Scientist: This site on a bacterial ArsR family transcriptional regulator mixes histidines and charged side chains with exposed hydrophobic ones. How does a small binder cover the greasy parts without leaving polar groups unsatisfied?

The target sequence is MRPDHDPPPERPDGCCNPGMQPRISGELAQALSADLAILGHPIRLQILDMLAQRAGHVCVCDLEAALPVKQPTISHHLKLLREAGLIGVERQGLWAYYFVRSEALESLRERLLQHLSLLR

The starting minibinder, our first template, is MSREEYKRKINMGFQIFWDEHPEEVEEDMEERAEERGVTDESSEEFDEVMEELMDKFPDRIEAIVF

Colleague: Every structure and effect here is computed by a prediction model, not measured. Each trial makes substitutions in the binder and is compared with the template, the best design so far.

Scientist: Would p.Glu41Tyr + p.Met50Val outcompete the template? Glu41, in a loop, touches target His41 and hydrogen-bonds to His76 and, through backbone, His77. Met50, in helix 3, rests against target Pro72, Thr73 and His76.

Colleague: No, it would plausibly lose by a wide margin. No reliable pose emerges. Shortening Met50 might leave a hollow, but either substitution could be responsible.

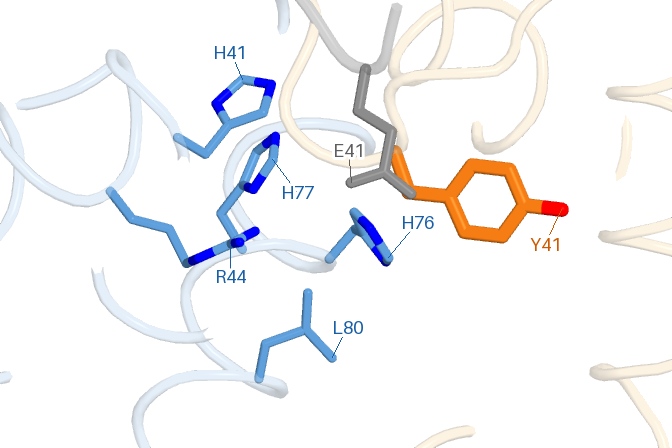
Binder p.Glu41Tyr, overlaid on the earlier pose near target His41, His76 and His77, with the old side chain gray, the new orange and target residues blue. Here and below, any dashes link polar atoms that lie close in one sampled model; the text counts only contacts that most of the models share.

Scientist: Is p.Met29Ile + p.Glu41His worth it? Met29, in helix 2, touches target His76, as Glu41 does.

Colleague: Probably not; binding is predicted to fall steeply, and the binder's placement is uncertain. Changing both neighbours of that histidine may disrupt its cradle.

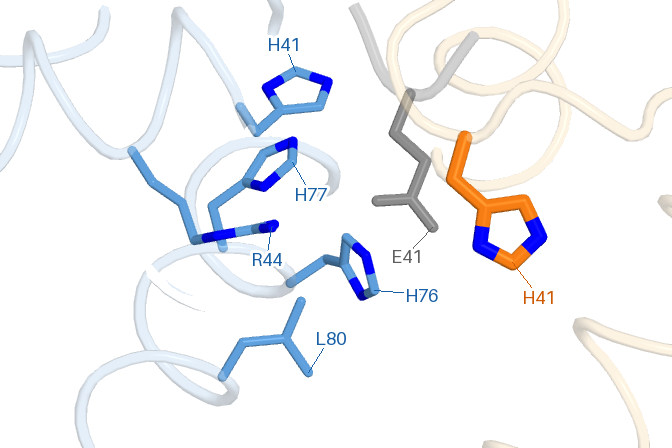
Binder p.Glu41His, overlaid on the earlier pose near target His41, His76 and His77.

Scientist: Does p.Glu41Thr + p.Glu51Arg reduce affinity? Besides the loop's histidine contacts, this involves Glu51 in helix 3, salt-bridged to target Lys70.

Colleague: No, predicted affinity stays about level. Thr41 hydrogen-bonds to target His41 and keeps the backbone bond to His77, while Arg51 only grazes Pro72. Neither carboxylate seems indispensable.

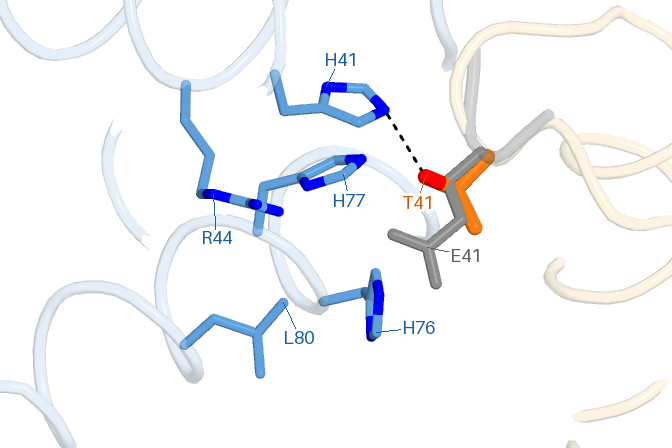
Binder p.Glu41Thr near target His41, His76 and His77.

Scientist: How does p.Phe14Tyr affect recognition? Phe14, in helix 1, lies against target Pro72.

Colleague: Predicted recognition suffers badly, and no convincing pose remains. The only addition is a hydroxyl, which may lack room or a partner beside the nonpolar proline.

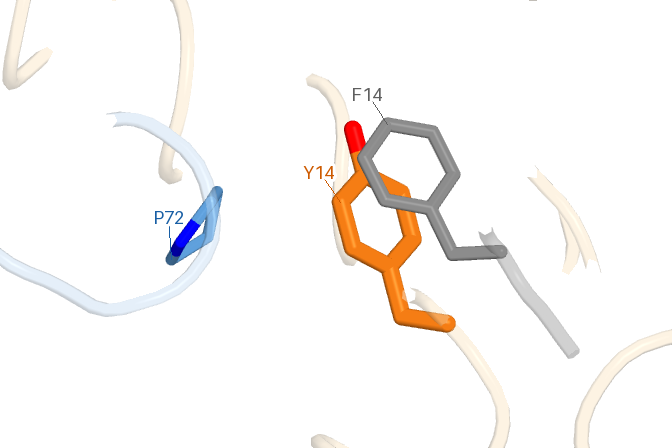
Binder p.Phe14Tyr beside target Pro72.

Scientist: Would p.Arg8Ala be a gain or a loss? Arg8, in helix 1, leans on target Trp95.

Colleague: A predicted gain, so this becomes the template. Ala8 still touches Trp95, although Glu51 loses its salt bridge to target Lys70. Shedding the positive charge may help, but the contacts don't explain the gain.

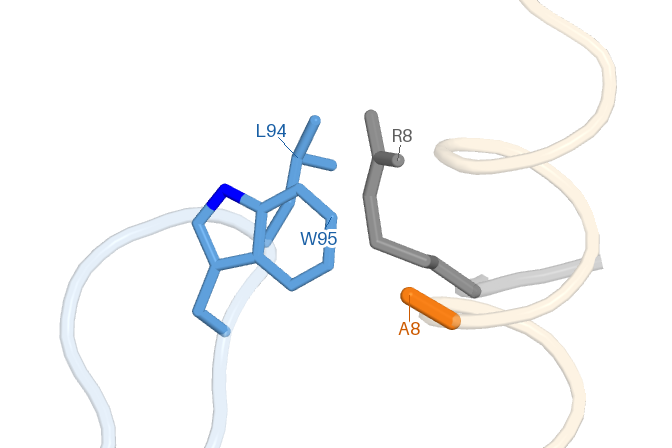
Binder p.Arg8Ala near target Leu94 and Trp95.

Scientist: How does p.Asn11Phe + p.Glu41Tyr fare? Asn11, in helix 1, hydrogen-bonds to target Ser75, and Glu41 still meets the histidines.

Colleague: It fares worse in the prediction. Phe11 touches target Val60, Gln71 and Ser75 but cannot hydrogen-bond. Tyr41 keeps the backbone bond to target His77, yet merely rests on His76. Either lost hydrogen bond could matter.

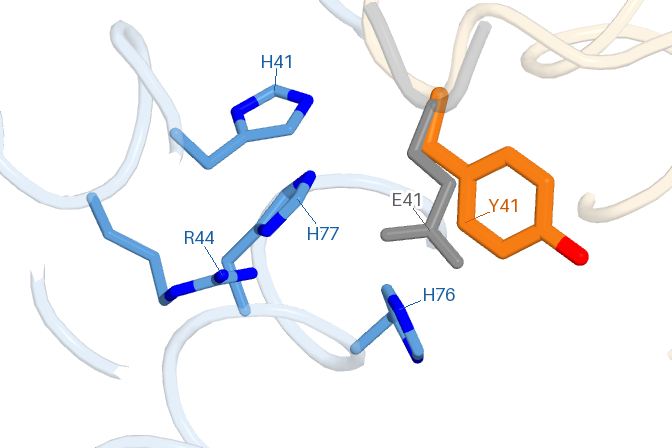
Binder p.Glu41Tyr near target His41, His76 and His77.

Scientist: Would p.Ala8Gln + p.Ile16Val outcompete the template? In helix 1, Ala8 touches target Trp95 and Ile16 just brushes Arg91.

Colleague: Plausibly not; they look evenly matched, so the template stays. Gln8 touches target Cys61 and Trp95 and hydrogen-bonds to Gln71, while Val16 remains peripheral. Position 8 apparently needn't be tiny, and extra contacts need not help.

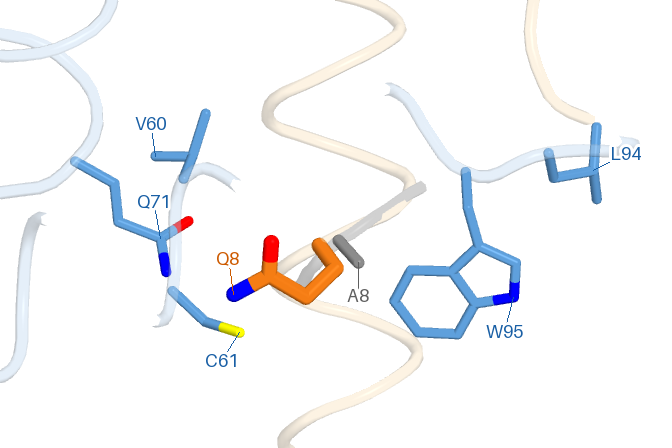
Binder p.Ala8Gln near target Cys61, Gln71 and Trp95.

Scientist: What about p.Glu51Gln + p.Met54Gln, worth it? In helix 3, Glu51 now hardly reaches target Lys70 and Pro72, while Met54 sits against Pro72.

Colleague: Probably, yes. A gain in binding is predicted, and both enter the template. Gln51 skims target Pro72, and Gln54 retains the packing there. Elsewhere, binder Glu5 reaches target Trp95, and Asn11 packs against Gln71 and hydrogen-bonds to its backbone. Helix 1 may settle better, though neither substitution can take sole credit.

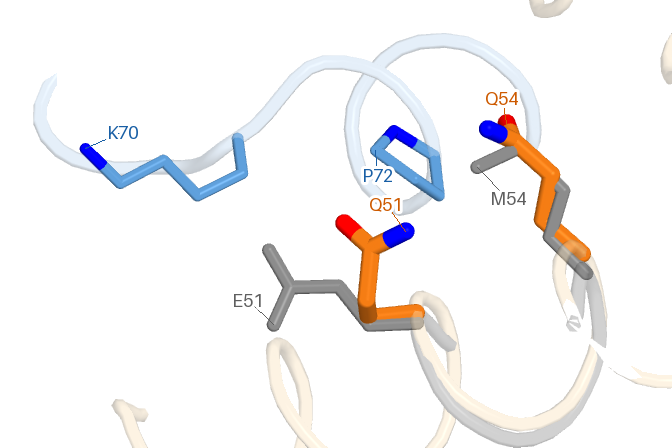
Binder p.Glu51Gln + p.Met54Gln near target Lys70 and Pro72.

Scientist: Does p.Glu5Asp reduce affinity? Glu5, early in helix 1, lies against target Leu94 and Trp95.

Colleague: No, predicted affinity is essentially unchanged, and Glu5 stays. The shorter Asp5 touches only Leu94. Binder Asn11 also loses its bond to target Gln71, and Met12 its contact with Ala96, so these contacts seem individually dispensable.

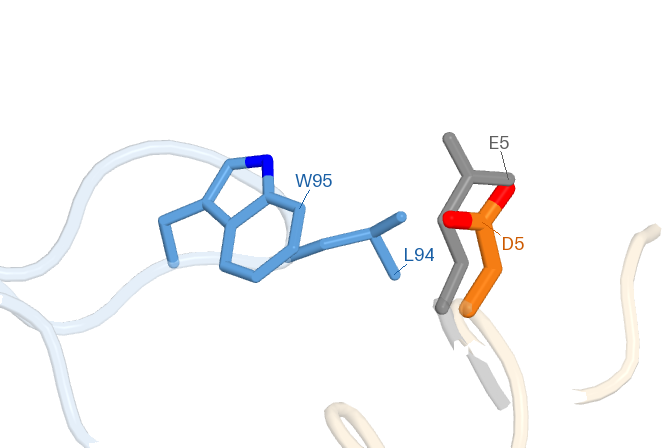
Binder p.Glu5Asp near target Leu94 and Trp95.

Scientist: What does p.Phe46Tyr do to recognition? Phe46, in helix 3, covers target Thr73 and His76.

Colleague: Recognition is predicted to suffer. Tyr46 keeps the Thr73 contact and hydrogen-bonds to His76, but binder Glu41 loses its hold on target His76 and His77. The hydroxyl probably competes with the loop, costing more than it adds.

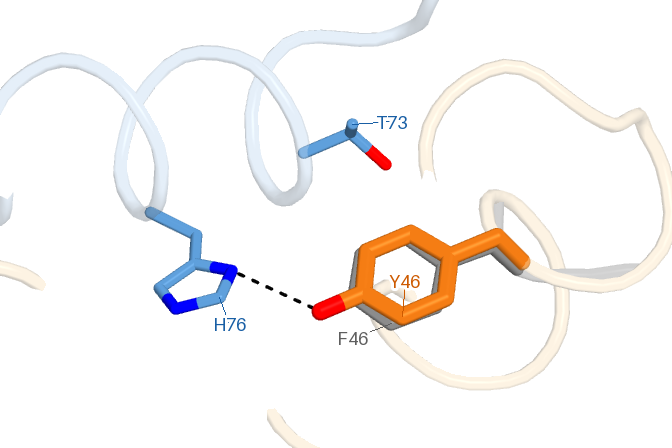
Binder p.Phe46Tyr beside target Thr73 and His76.

Scientist: Is p.Lys9Ser + p.Gln15Tyr a gain or a loss? In helix 1, Lys9 rests on target Leu94, and Gln15 hydrogen-bonds to Ser75 and Tyr98.

Colleague: A computed gain, and both join the template. Ser9 hydrogen-bonds to the backbone of target Leu94. Tyr15 gives up the glutamine's bonds but nestles among target Ser75, Leu78, Lys79, Arg82, Val89 and Tyr98. Binder Ile64 also gains a backbone bond to target Arg91. The ring plausibly fills a hollow between helix and strands, though Ser9 may contribute too.

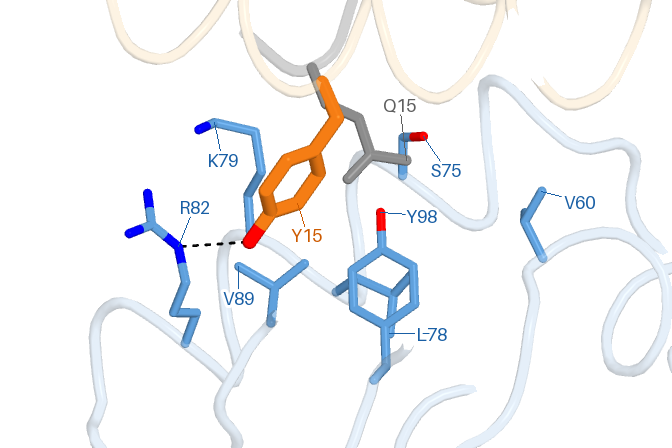
Binder p.Gln15Tyr among target Ser75, Leu78, Lys79, Arg82, Val89 and Tyr98.

Scientist: How does p.Met12Glu + p.Glu41Gln compare? Met12, in helix 1, lies against target Arg91, Leu94, Trp95 and Ala96. Glu41 holds target His76 and His77.

Colleague: It is predicted to fare far worse. Glu12 forms a salt bridge with target Arg91 and a hydrogen bond with Tyr98, but leaves Leu94 and Trp95. Gln41 preserves the loop's bonds. Burying a charge where methionine sat may be costly, though the loop's lost charge could also matter.

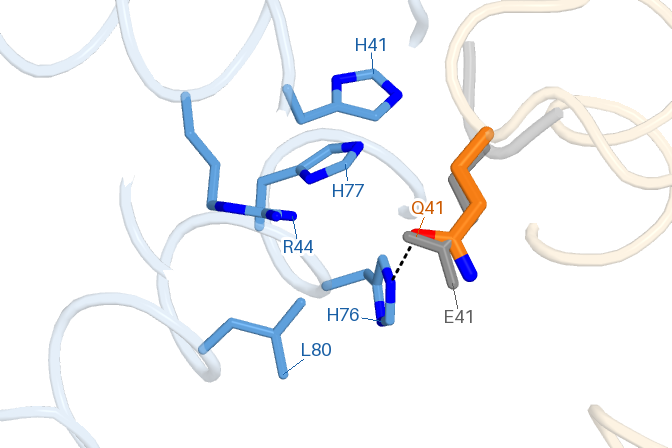
Binder p.Glu41Gln near target His41, His76 and His77.

Scientist: Would p.Met12Glu + p.Tyr15Gly outcompete the template? Met12 covers the patch around target Leu94, and Tyr15 the hollow by Leu78 and Val89.

Colleague: No, plausibly it would lose. Glu12 again pairs with target Arg91, this time keeping Leu94 and Trp95 and bonding to the Ala96 backbone. Gly15 scarcely reaches Arg91. Emptying the hollow probably hurts, and glycine tends to weaken helices, but the glutamate may share the blame.

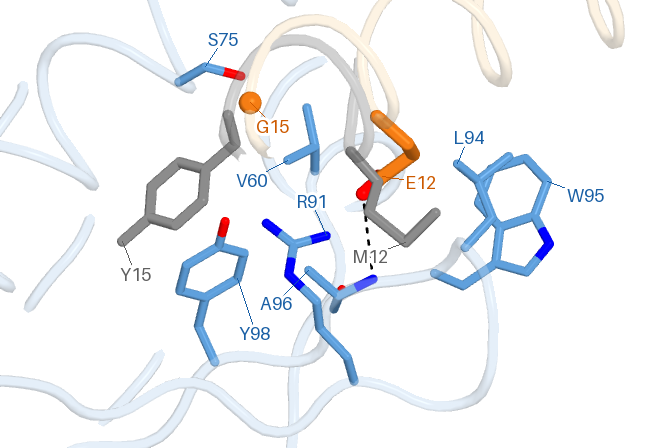
Binder p.Met12Glu + p.Tyr15Gly near target Arg91, Leu94, Trp95 and Tyr98.

Scientist: Is p.Ser9Arg + p.Glu41Gln worthwhile? Ser9 bonds to the target's Leu94 backbone, and Glu41 to its His76 and His77.

Colleague: Probably not; a large drop in binding is predicted. Arg9 touches Leu94 without the hydrogen bond, and binder Phe14 loses contact with target Pro72. Helix 1 may be displaced. Gln41 again keeps its bonds, so the contacts leave its role unclear.

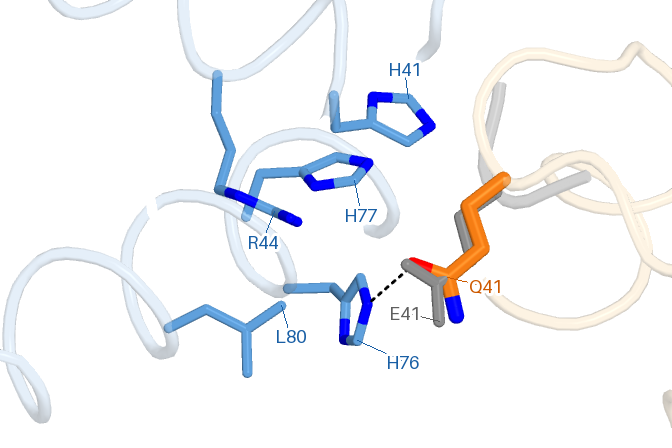
Binder p.Glu41Gln beside target His41, His76 and His77.

Scientist: Does p.Trp18Leu + p.Glu41Gln reduce affinity? Trp18, in helix 1, spans target His76 and Lys79, and Glu41 also engages His76.

Colleague: Yes, predicted affinity falls sharply, with no dependable pose. Leucine probably cannot replace the broad indole face. Still, every variant with Gln41 has done much worse, so I can't blame Leu18 alone.

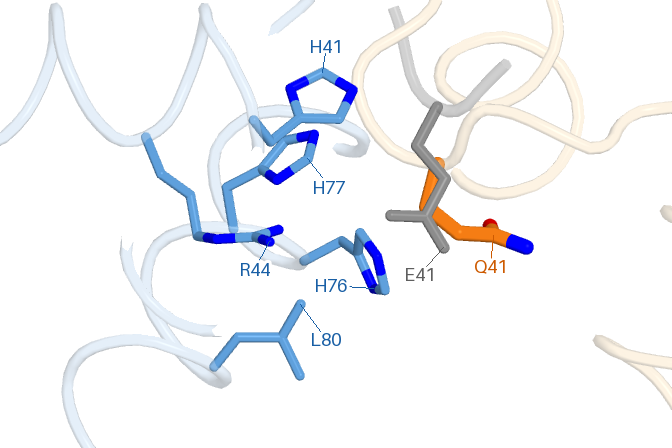
Binder p.Glu41Gln, overlaid on the earlier pose near target His41, His76 and His77.

Scientist: How would p.Ile16Arg + p.Val65Asp affect recognition? Ile16 only brushes target Arg91, while Val65, in helix 4, makes a backbone hydrogen bond with it.

Colleague: Predicted recognition suffers greatly, and the binder cannot be placed with confidence. Arg16 might repel target Arg91, or Asp65 might unsettle the segment making that bond.

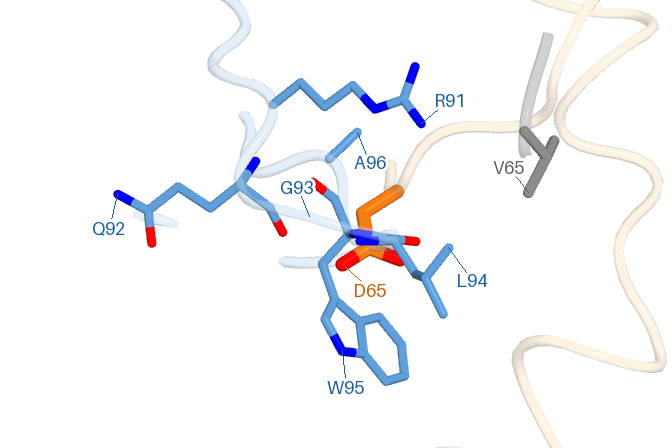
Binder p.Val65Asp, overlaid on the earlier pose near target Arg91 and Leu94.

Scientist: Which design comes out best overall?

Colleague: The one carrying p.Arg8Ala + p.Lys9Ser + p.Gln15Tyr + p.Glu51Gln + p.Met54Gln. It has a confidently modelled interface and is predicted to bind far better than the starting design.

Its sequence is MSREEYKASINMGFYIFWDEHPEEVEEDMEERAEERGVTDESSEEFDEVMQELQDKFPDRIEAIVF

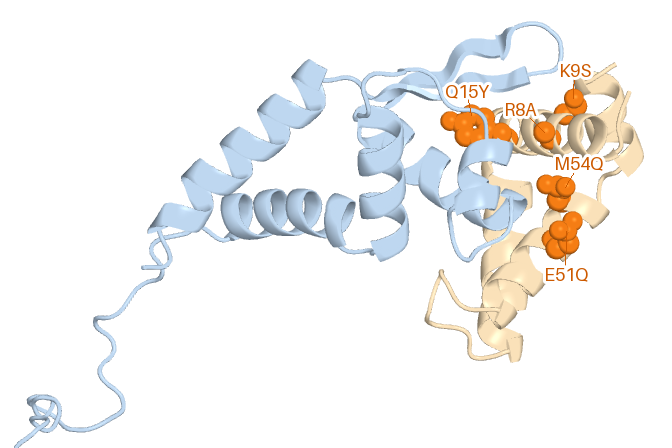
The final complex, with the target pale blue, the binder pale orange and side chains that differ from the start as orange spheres.

Scientist: So what does this target want from a binder?

Colleague: The predictions favor broad nonpolar packing edged with polar contacts. On binder helix 1, that means Met12 over target Leu94 and Trp95, Phe14 against Pro72, an aromatic Tyr15 by Leu78 and Val89, and Trp18 across His76 and Lys79. Binder Asn11 hydrogen-bonds to target Ser75, and Asp19 pairs with Lys79 and Arg82. Neutral side chains seem to suit binder positions 8, 9, 51 and 54.

Binder Met29, Phe46 and Met50 enclose target His76, which Glu41 hydrogen-bonds to, although threonine looks tolerable at that loop position.

The clearest things to avoid are hydroxyls on binder Phe14 and Phe46. Glu12, Gly15, Leu18, Arg9, Arg16, Asp65 and glutamine, histidine or tyrosine at binder position 41 also look risky, though each appears only in paired substitutions.